# Editing a minibinder against a Roadblock/LAMTOR2 domain protein

The target was a Roadblock/LAMTOR2 domain-containing protein from Nitrososphaerota.

Target sequence: MNNTLEFDELCDNILDINNNIQSVSIINKHGRPVERKTSDECSSQVTEQKIEMFFMQCVLTISMGRDFDTEFGEIGYVHVDRRNLSMFSFPVFDHIVLVTSKAAMSPITLAKKISTTIKKYKNSQHVGIHSLGEDTLSESPRQEMIQITST

Starting binder sequence: MSIEELVEEVAKELKKTLDPKDKAFNKENWKKVVKVVAGFVEMFKNNGTVLSRQQISKLLKIMVERMQ

Here is the predicted structure of the unmutated complex.
């Protein structure tokens, strides 16, 4: 059973990583946000239509990238570097964790911290398709550590 | 060709690859899905992004699952 309170904690934990993080959104596989938290109340300049387009664009990017999972391994994350903002998309189970941040720190350093937080969340969850503690999923030892942010 | 016609064409091609016994194959659902996806395609186009046929196909799959 997926509990929205569990996503609530994940969003809070990600926001707490760094003061530069502006928003965290959990997007389901259908492009709908199931949880959103922000650290800044003045960030609502974007229309609801554009936000919906943006969420769907994130889902499509991940979905198209998964067509290469056999060749390149699974996506670790996608980073979009904008002039004033860094955007990160992390596939987590069948959801996407979308994080926006001011461009004030190394995106690689921030992405690693978010990934660690997500890993702790995954380890603490009982998901219907994942038994607790089963990391013996011994698909080939892929070059998971060689991440190419590609689509 | 109109956006709806393009999406319907992609939908027809996609349906050929689906299991005929799959409940997602429901004709009524596909009519609704085509309209919703055409709406997304038009919205992207009006904002300067032209979706590829592959992106439309994935969007169709997503919307069919929403109807489940």
């Amino acid at each position: 059973m997926n509990n929205t309170l569990e996503f609530d904690e994940l969003c809070d934990n990600i926001l707490d990583i760094n003061n530069n993080i502006q928003s965290v959104s959990i997007i389901n596989k259908h492009g709908r946000p199931v949880e959103r938290k922000t650290s800044d109340e003045c960030s609502s300049q974007v229309t609801e239509q554009k936000i919906e387009m943006f969420f769907m664009q994130c889902v499509l990017t991940i979905s198209m990238g998964r067509d290469f999972d056999t060749e390149f391994g699974e996506i670790g994350y996608v980073h979009v570097d904008r002039r004033n903002l860094s955007m990160f998309s992390f596939p987590v189970f069948d959801h996407i964790v979308l994080v926006t941040s001011k461009a004030a720190m190394s995106p690689i350093t921030l992405a690693k911290k978010i990934s660690t937080t997500i890993k702790k969340y995954k380890n603490s969850q009982h998901v219907g398709i994942h038994s607790l503690g089963e990391d013996t999923l011994s698909e080939s030892p892929r070059q998971e550590m060689i991440q190419i942010t590609s689509t | 060709m109109s956006i709806e016609e393009l999406v319907e064409e992609v939908a027809k091609e996609l349906k050929k690859t689906l299991d005929p016994k799959d409940k997602a194959f429901n004709k009524e659902n596909w009519k609704k899905v085509v309209k919703v996806v055409a709406g997304f395609v038009e919205m992207f186009k009006n904002n300067g992004t032209v979706l590829s046929r592959q992106q439309i196909s994935k969007l169709l799959k997503i919307m069919v699952e929403r109807m489940q």

All structures and outcomes were computed rather than measured, so every statement about binding is a prediction.

## Phe40Leu, Gln54Lys, Glu65Asn

The first variant changed the binder's phenylalanine 40 to leucine, glutamine 54 to lysine and glutamate 65 to asparagine. Phe40, in helix 2, had packed on the target's Glu52 and Met56. In helix 3, Gln54 had touched target Met64 and hydrogen-bonded to Asp67, while Glu65 lay against target His30.

Predicted affinity was far lower, and no reliable bound arrangement emerged. Losing the broad aromatic face at 40 may have contributed.

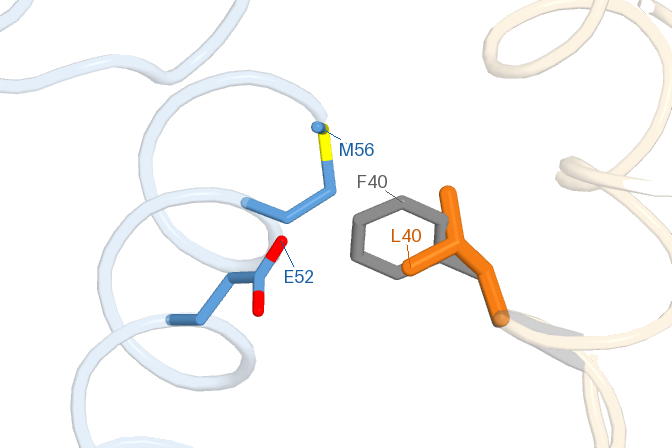
Phe40Leu near target Glu52 and Met56, overlaid on the earlier pose, with the old side chain gray, the new orange and target residues blue. Throughout, dashed lines are the polar contacts of just the one model drawn; a bond that most other predictions lack is treated as absent in the text.

## Phe40Lys, Met43Gln, Asn47Gly

In helix 2, phenylalanine 40 went to lysine, methionine 43 to glutamine and asparagine 47 to glycine. Phe40 had covered the target's Glu52 and Met56, Met43 its Gln49 and Met53, and Asn47 its Met53.

The variant ranked far worse and could not be placed with confidence. The edits stripped nonpolar surface from opposite the target's methionines, and glycine may have loosened the helix.

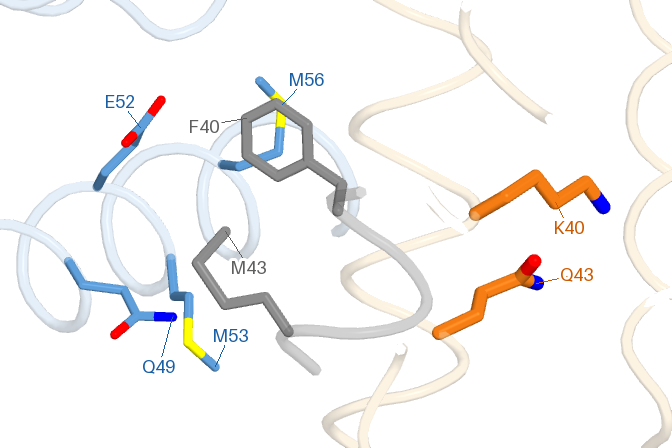
Phe40Lys and Met43Gln on the earlier pose, beside target Gln49, Glu52, Met53 and Met56.

## Glu13Asp, Lys21Asn, Lys61Val

Glutamate 13 to aspartate fell in helix 1, lysine 21 to asparagine in a loop, and lysine 61 to valine in helix 3. None of the old residues had steadily touched the target.

This variant was predicted to bind better and replaced the starting design as the incumbent, the best so far. The new residues also made no steady contact, but binder Leu59 now reached target Leu60, suggesting an indirect effect on how helix 3 sat.

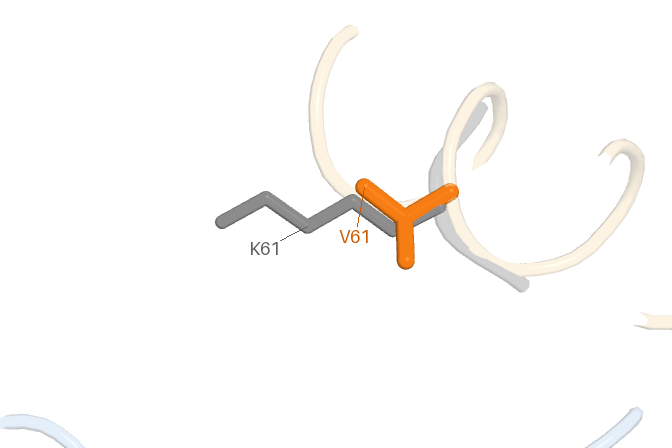
Lys61Val, with no target residue near enough to be drawn.

## Phe40Arg, Asn47Thr, Leu59Trp

Phenylalanine 40 was changed to arginine, asparagine 47 to threonine and leucine 59 to tryptophan. They had rested, respectively, on the target's Met56, its Met53, and its Met56 and Leu60.

The edits were expected to hurt greatly, and the model settled on no pose. Charge at 40 and bulk at 59 may both have disturbed the packing around target Met56.

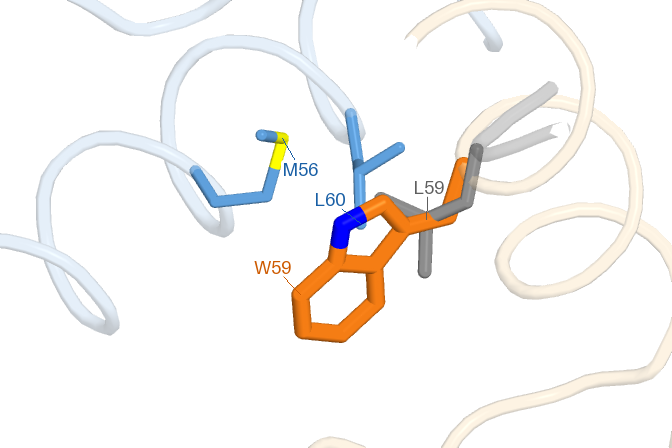
Leu59Trp with target Met56 and Leu60.

## Phe44Tyr, Gln54Asn, Glu65Asp

Three conservative edits took phenylalanine 44 to tyrosine, glutamine 54 to asparagine and glutamate 65 to aspartate. Phe44 had packed on target Met53 and Gln57, while Gln54 and Glu65 hydrogen-bonded to target Asp67 and His30, respectively.

The result ranked far worse, with its placement uncertain. The shortened side chains perhaps no longer reached their partners.

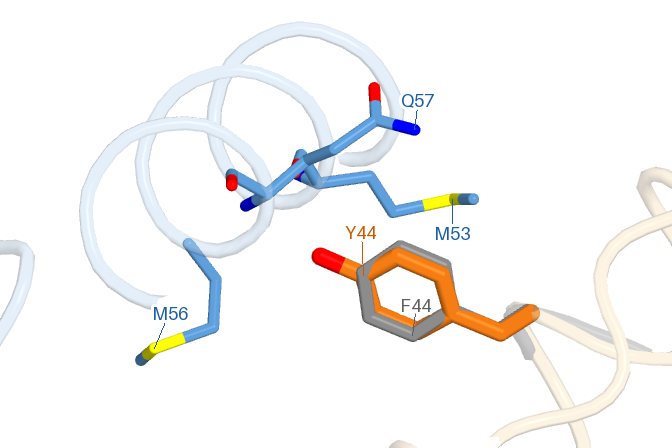
Phe44Tyr on the earlier pose, near target Met53, Met56 and Gln57.

## Phe40Trp, Met43Arg, Ile62Val

This variant changed phenylalanine 40 to tryptophan, methionine 43 to arginine and isoleucine 62 to valine. Phe40 had touched the target's Met56, Met43 its Gln49 and Met53, and Ile62 its His30 and Met56.

Predicted affinity was higher, and the variant became the incumbent. Trp40 spanned target Glu52, Met53 and Met56. Arg43 kept methionine's contacts and added a salt bridge to Glu52, while Val62 retained isoleucine's partners. The wider ring and the charge pair plausibly helped, though neither was tested alone.

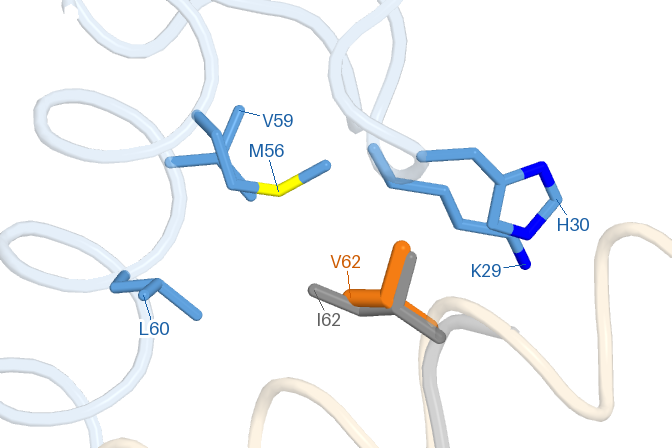
Ile62Val among target Lys29, His30, Met56, Val59 and Leu60.

## Trp40Ile, Arg43His, Met63Arg

Next came tryptophan 40 to isoleucine, arginine 43 to histidine and methionine 63 to arginine. Trp40 and Arg43 had engaged the target around Glu52 and Met53, whereas binder Met63 only grazed target Met56.

Binding was predicted to be much worse, and no credible pose remained. Isoleucine lacks a flat ring, and short, mostly neutral histidine probably could not sustain the salt bridge.

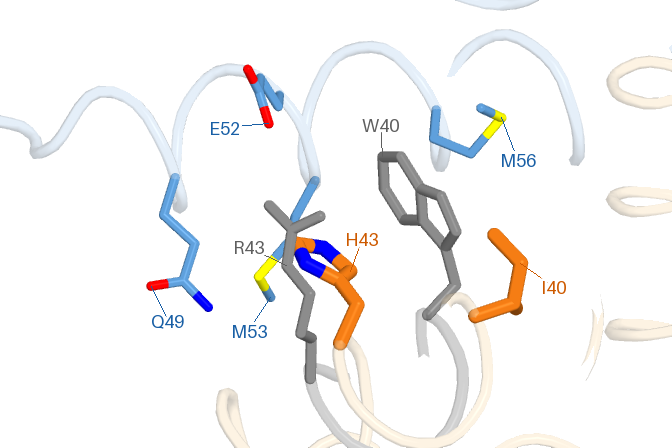
Arg43His and Trp40Ile on the earlier pose, facing target Gln49, Glu52, Met53 and Met56.

## Lys58Thr, Glu65Arg, Arg66Ile

In helix 3, lysine 58 went to threonine, glutamate 65 to arginine and arginine 66 to isoleucine. Lys58 had lain along target Ser63 and Met64 and paired with Asp67. Glu65 had hydrogen-bonded to target His30, and Arg66 to that residue's backbone, close to the like charge of target Arg32.

The variant ranked far worse and lacked a dependable pose. Polar anchors at both ends of the helix's contact face had probably gone together.

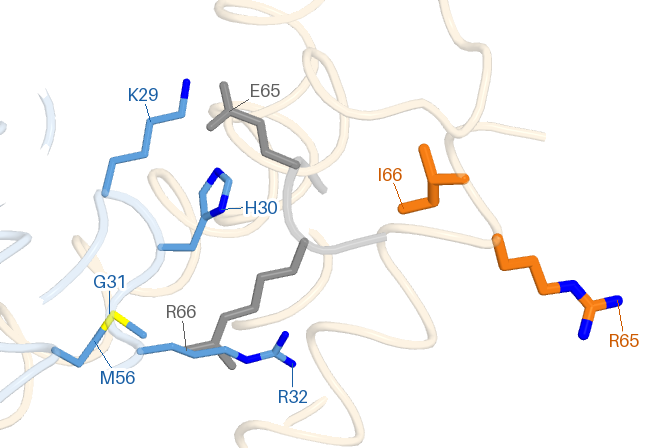
Arg66Ile and Glu65Arg on the earlier pose, near target His30 and Arg32.

## Leu14Val, Asp22Gly, Gln55Glu

Leucine 14 to valine and aspartate 22 to glycine altered helix 1 and a loop, where neither residue had steady target contact. Glutamine 55 to glutamate altered a helix 3 residue lying on target Met64.

Together the edits were expected to help, and all passed into the new incumbent. Glu55 still packed on Met64 and the others stayed clear, so the contacts did not explain the gain.

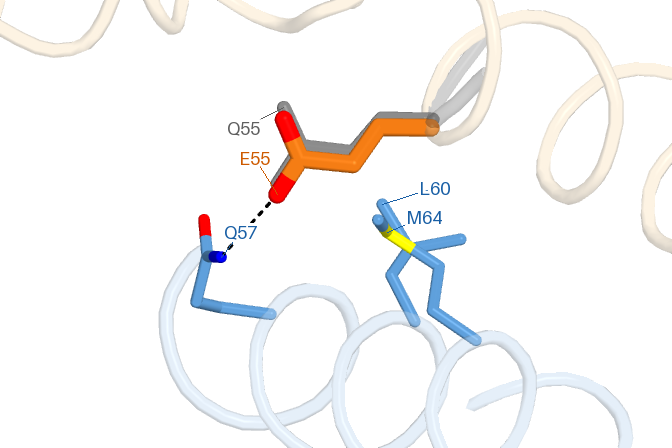
Gln55Glu with target Gln57, Leu60 and Met64.

## Ser52Asp, Lys58Met, Arg66Gln

Here serine 52 went to aspartate, lysine 58 to methionine and arginine 66 to glutamine. The binder's loop residue Ser52 had brushed target Met64, while Lys58 and Arg66 held target Asp67 and His30.

Predicted affinity was much lower, with no well-defined complex. Methionine resembles lysine's stalk but lacks its charge, so the lost salt bridge was one possible cause.

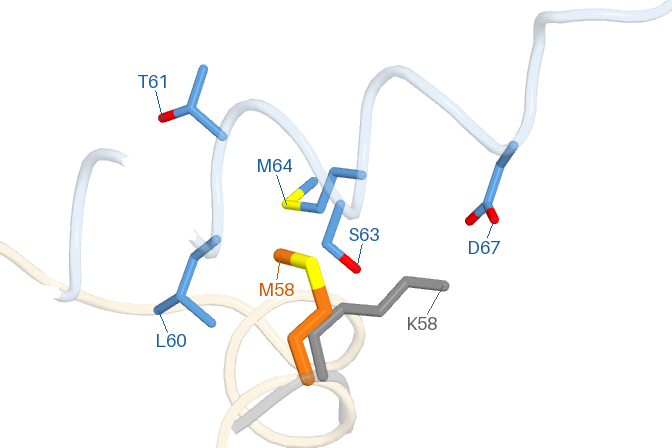
Lys58Met on the earlier pose, near target Ser63, Met64 and Asp67.

## Phe44Trp, Asn47His, Val62Leu

Phenylalanine 44 was enlarged to tryptophan, asparagine 47 to histidine and valine 62 to leucine. Phe44 had met the target's Met53 and Gln57, Asn47 its Met53, and Val62 its His30 and Met56.

The variant ranked far worse. All three kept their partners, and Trp44 also reached target Met56 and Leu60. However, Arg43 lost its salt bridge and Glu65 lost target His30, suggesting that the added bulk had disturbed neighboring interactions.

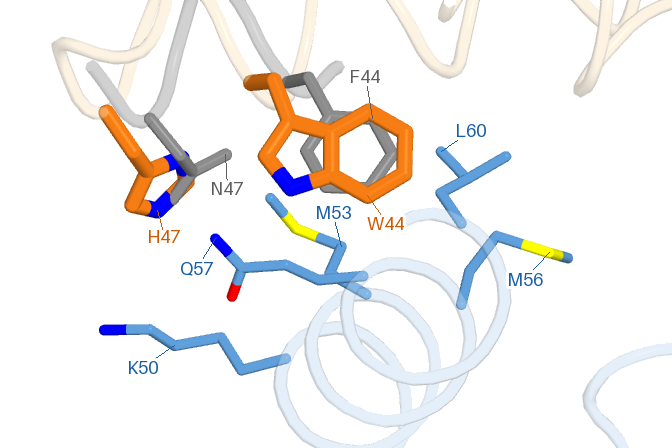
Phe44Trp and Asn47His against target Lys50, Met53, Met56, Gln57 and Leu60.

## Asn47Phe, Lys58Ile, Arg66Lys

The edits were asparagine 47 to phenylalanine, lysine 58 to isoleucine and arginine 66 to lysine. The old residues had contacted target Met53, Asp67 and His30, respectively.

Much worse binding was predicted, and the binder found no convincing position. Isoleucine cannot pair with an aspartate, and lysine may not have reproduced arginine's hydrogen bond despite sharing its charge.

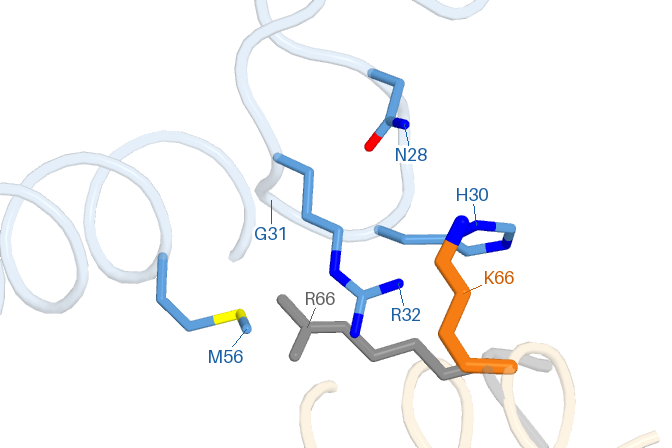
Arg66Lys on the earlier pose, near target His30, Gly31 and Arg32.

## Arg43Asn, Leu51Tyr, Leu59Met

Arginine 43 was changed to asparagine, leucine 51 to tyrosine and leucine 59 to methionine. Arg43 had paired with target Glu52, loop residue Leu51 had no steady partner, and Leu59 had packed on target Met56 and Leu60.

These edits were expected to hurt badly, leaving the pose unresolved. Asparagine offers neither arginine's charge nor its long stalk, which may explain part of the loss.

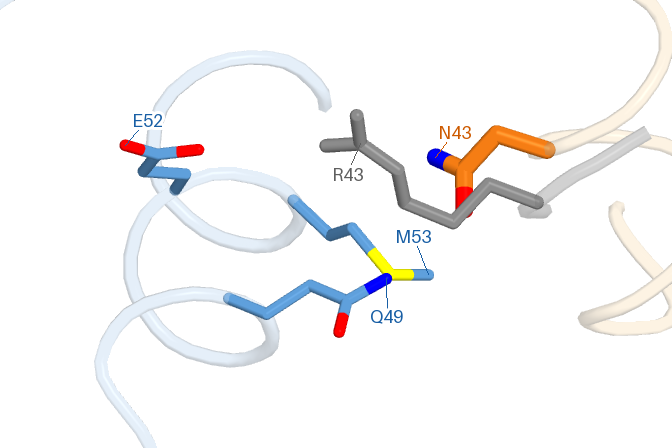
Arg43Asn on the earlier pose, with target Gln49, Glu52 and Met53.

## Arg43Phe, Phe44Tyr, Lys58Arg

This variant took arginine 43 to phenylalanine, phenylalanine 44 to tyrosine and lysine 58 to arginine. Arg43 and Lys58 had formed salt bridges with target Glu52 and Asp67, and Phe44 had packed on target Met53 and Gln57.

It ranked far worse. Phe43 touched target Gln49 and Met53, and Tyr44 hydrogen-bonded to the target backbone. Arg58 kept its salt bridge, adding packing on target Leu60 and hydrogen bonding to Ser63. These gains apparently did not offset losing the Glu52 pairing or placing a hydroxyl at a packed site.

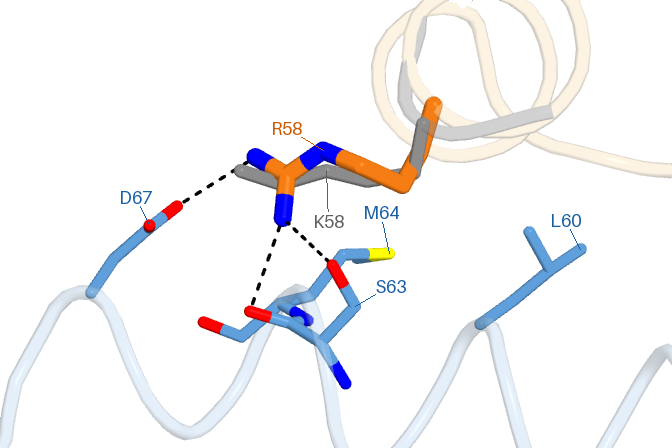
Lys58Arg with target Leu60, Ser63, Met64 and Asp67.

## Arg43Leu, Phe44Leu, Asn47Asp

Arginine 43 to leucine, phenylalanine 44 to leucine and asparagine 47 to aspartate changed three residues that had surrounded target Met53.

Predicted affinity was lower. Both leucines still packed on Met53, and Asp47 formed a salt bridge with target Lys50. Binder Thr49 gained a hydrogen bond to target Gln57, and binder Leu51 reached target Leu60. Giving up the Glu52 pairing and the ring at 44 probably cost more.

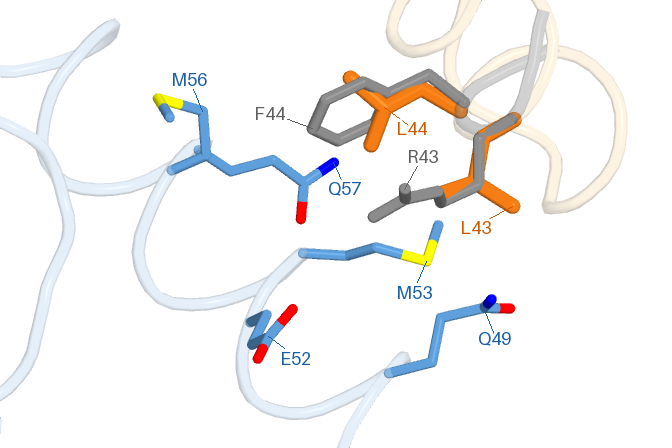
Arg43Leu and Phe44Leu beside target Gln49, Glu52, Met53, Met56 and Gln57.

## Arg43Tyr, Leu59Arg, Arg66Val

Arginine 43 went to tyrosine, leucine 59 to arginine and arginine 66 to valine. The arginines had engaged target Glu52 and His30, and Leu59 had sat on target Met56 and Leu60.

The variant was predicted to bind far worse and could not be docked reliably. Burying a charge at 59 while removing polar links on either side was probably costly.

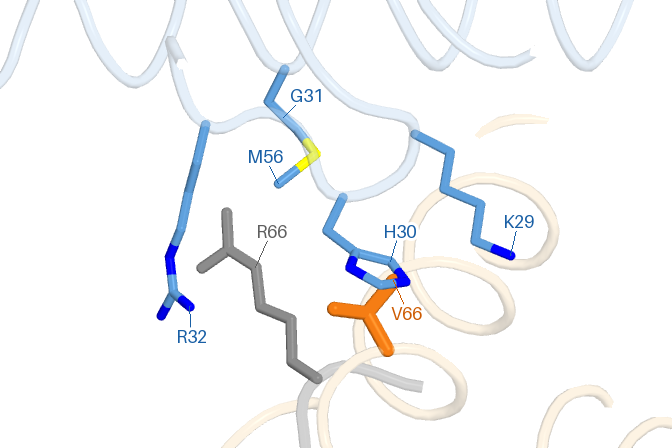
Arg66Val on the earlier pose, near target His30, Arg32 and Met56.

## Lys58Asn, Leu59Ile, Glu65Ser

Along helix 3, lysine 58 changed to asparagine, leucine 59 to isoleucine and glutamate 65 to serine. Their partners had included the target's Asp67, its Met56 and Leu60, and its His30, respectively.

The ranking was far worse and the binding mode uncertain. Asparagine and serine probably lacked the reach, and isoleucine branches nearer the backbone than leucine, which may have spoiled the fit.

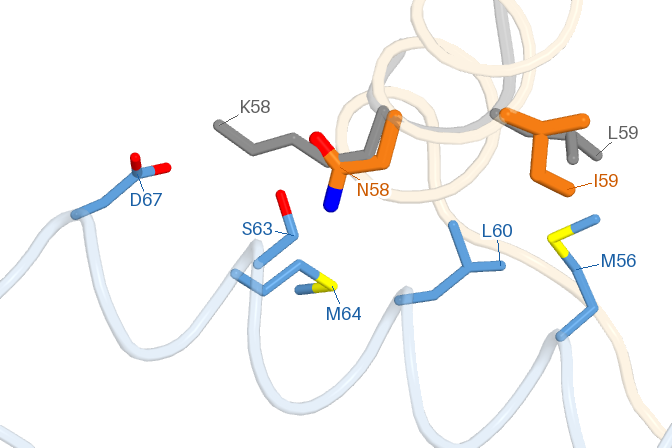
Lys58Asn and Leu59Ile on the earlier pose, facing target Met56, Leu60, Ser63, Met64 and Asp67.

## Gln54Ser, Glu55Pro, Glu65Asn

Glutamine 54 to serine and glutamate 55 to proline replaced residues packed on target Met64. Glutamate 65 to asparagine replaced the residue hydrogen-bonded to target His30.

The combination was expected to hurt severely. Pro55 stayed on Met64, but Ser54 and Asn65 had no steady contact. The binder shifted, and Phe44 left target Gln57. Shorter side chains, and perhaps proline's backbone constraint, seemed to have unseated helix 3.

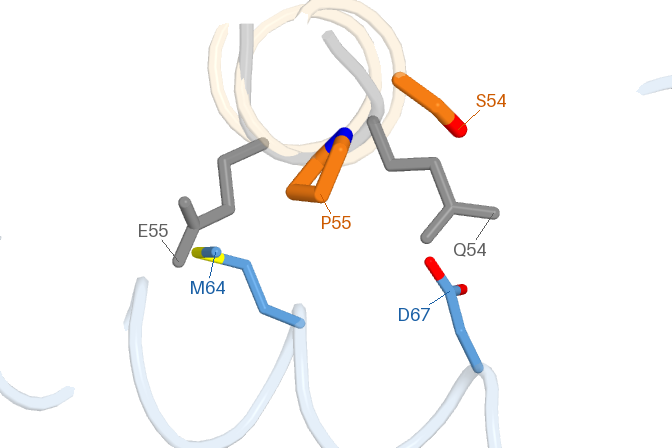
Glu55Pro and Gln54Ser near target Met64 and Asp67, with the old binder overlaid on the new pose.

## Glu55Phe, Leu59Met, Arg66Ile

Glutamate 55 was changed to phenylalanine, leucine 59 to methionine and arginine 66 to isoleucine. Glu55 had touched the target's Met64, Leu59 its Met56 and Leu60, and Arg66 its His30 and Arg32.

Predicted affinity was far lower, and no trustworthy pose was found. Isoleucine removed the like charge beside target Arg32, but its side chain cannot donate a hydrogen bond, which may have mattered more.

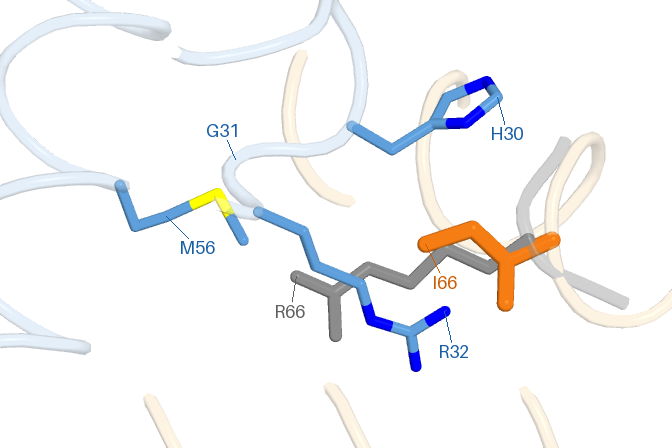
Arg66Ile on the earlier pose, with target His30, Gly31, Arg32 and Met56.

## The resulting design

The last incumbent was the best design overall, ranking far better than the start and having a confidently predicted interface. It carried Glu13Asp, Leu14Val, Lys21Asn, Asp22Gly, Phe40Trp, Met43Arg, Gln55Glu, Lys61Val and Ile62Val.

Final binder sequence: MSIEELVEEVAKDVKKTLDPNGKAFNKENWKKVVKVVAGWVERFKNNGTVLSRQEISKLLVVMVERMQ

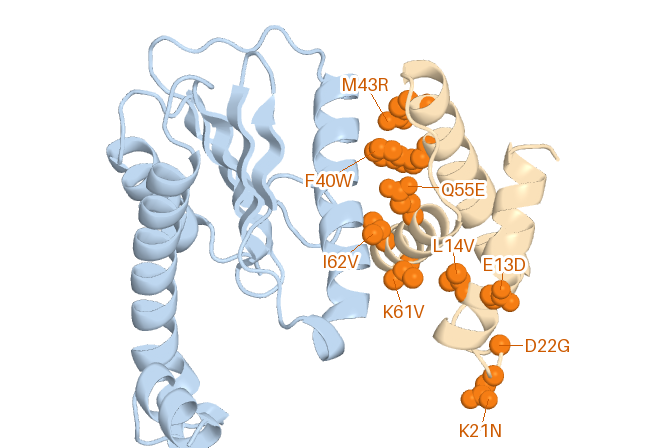
The whole final complex, with the target pale blue, the binder pale orange and side chains differing from the start as orange spheres.

## What this target wants from a binder

Because edits always came in groups, preferences at single positions remain inferences. The predictions favored close nonpolar packing over the target's helical Met53, Met56, Leu60 and Met64. On the binder, that meant a large aromatic at 40, phenylalanine at 44, leucine at 59 and a compact branched residue at 62, with Asn47, Gln54 and Glu55 covering the edges.

Around that core, they favored long charged side chains: Arg43 for target Glu52, Lys58 for target Asp67, and Glu65 and Arg66 for the target's His30 loop.

The predictions argued against shortening or neutralizing those anchors, putting charge at 40 or 59, and adding bulk at 44 or 59. New contacts did not make up for losing established ones.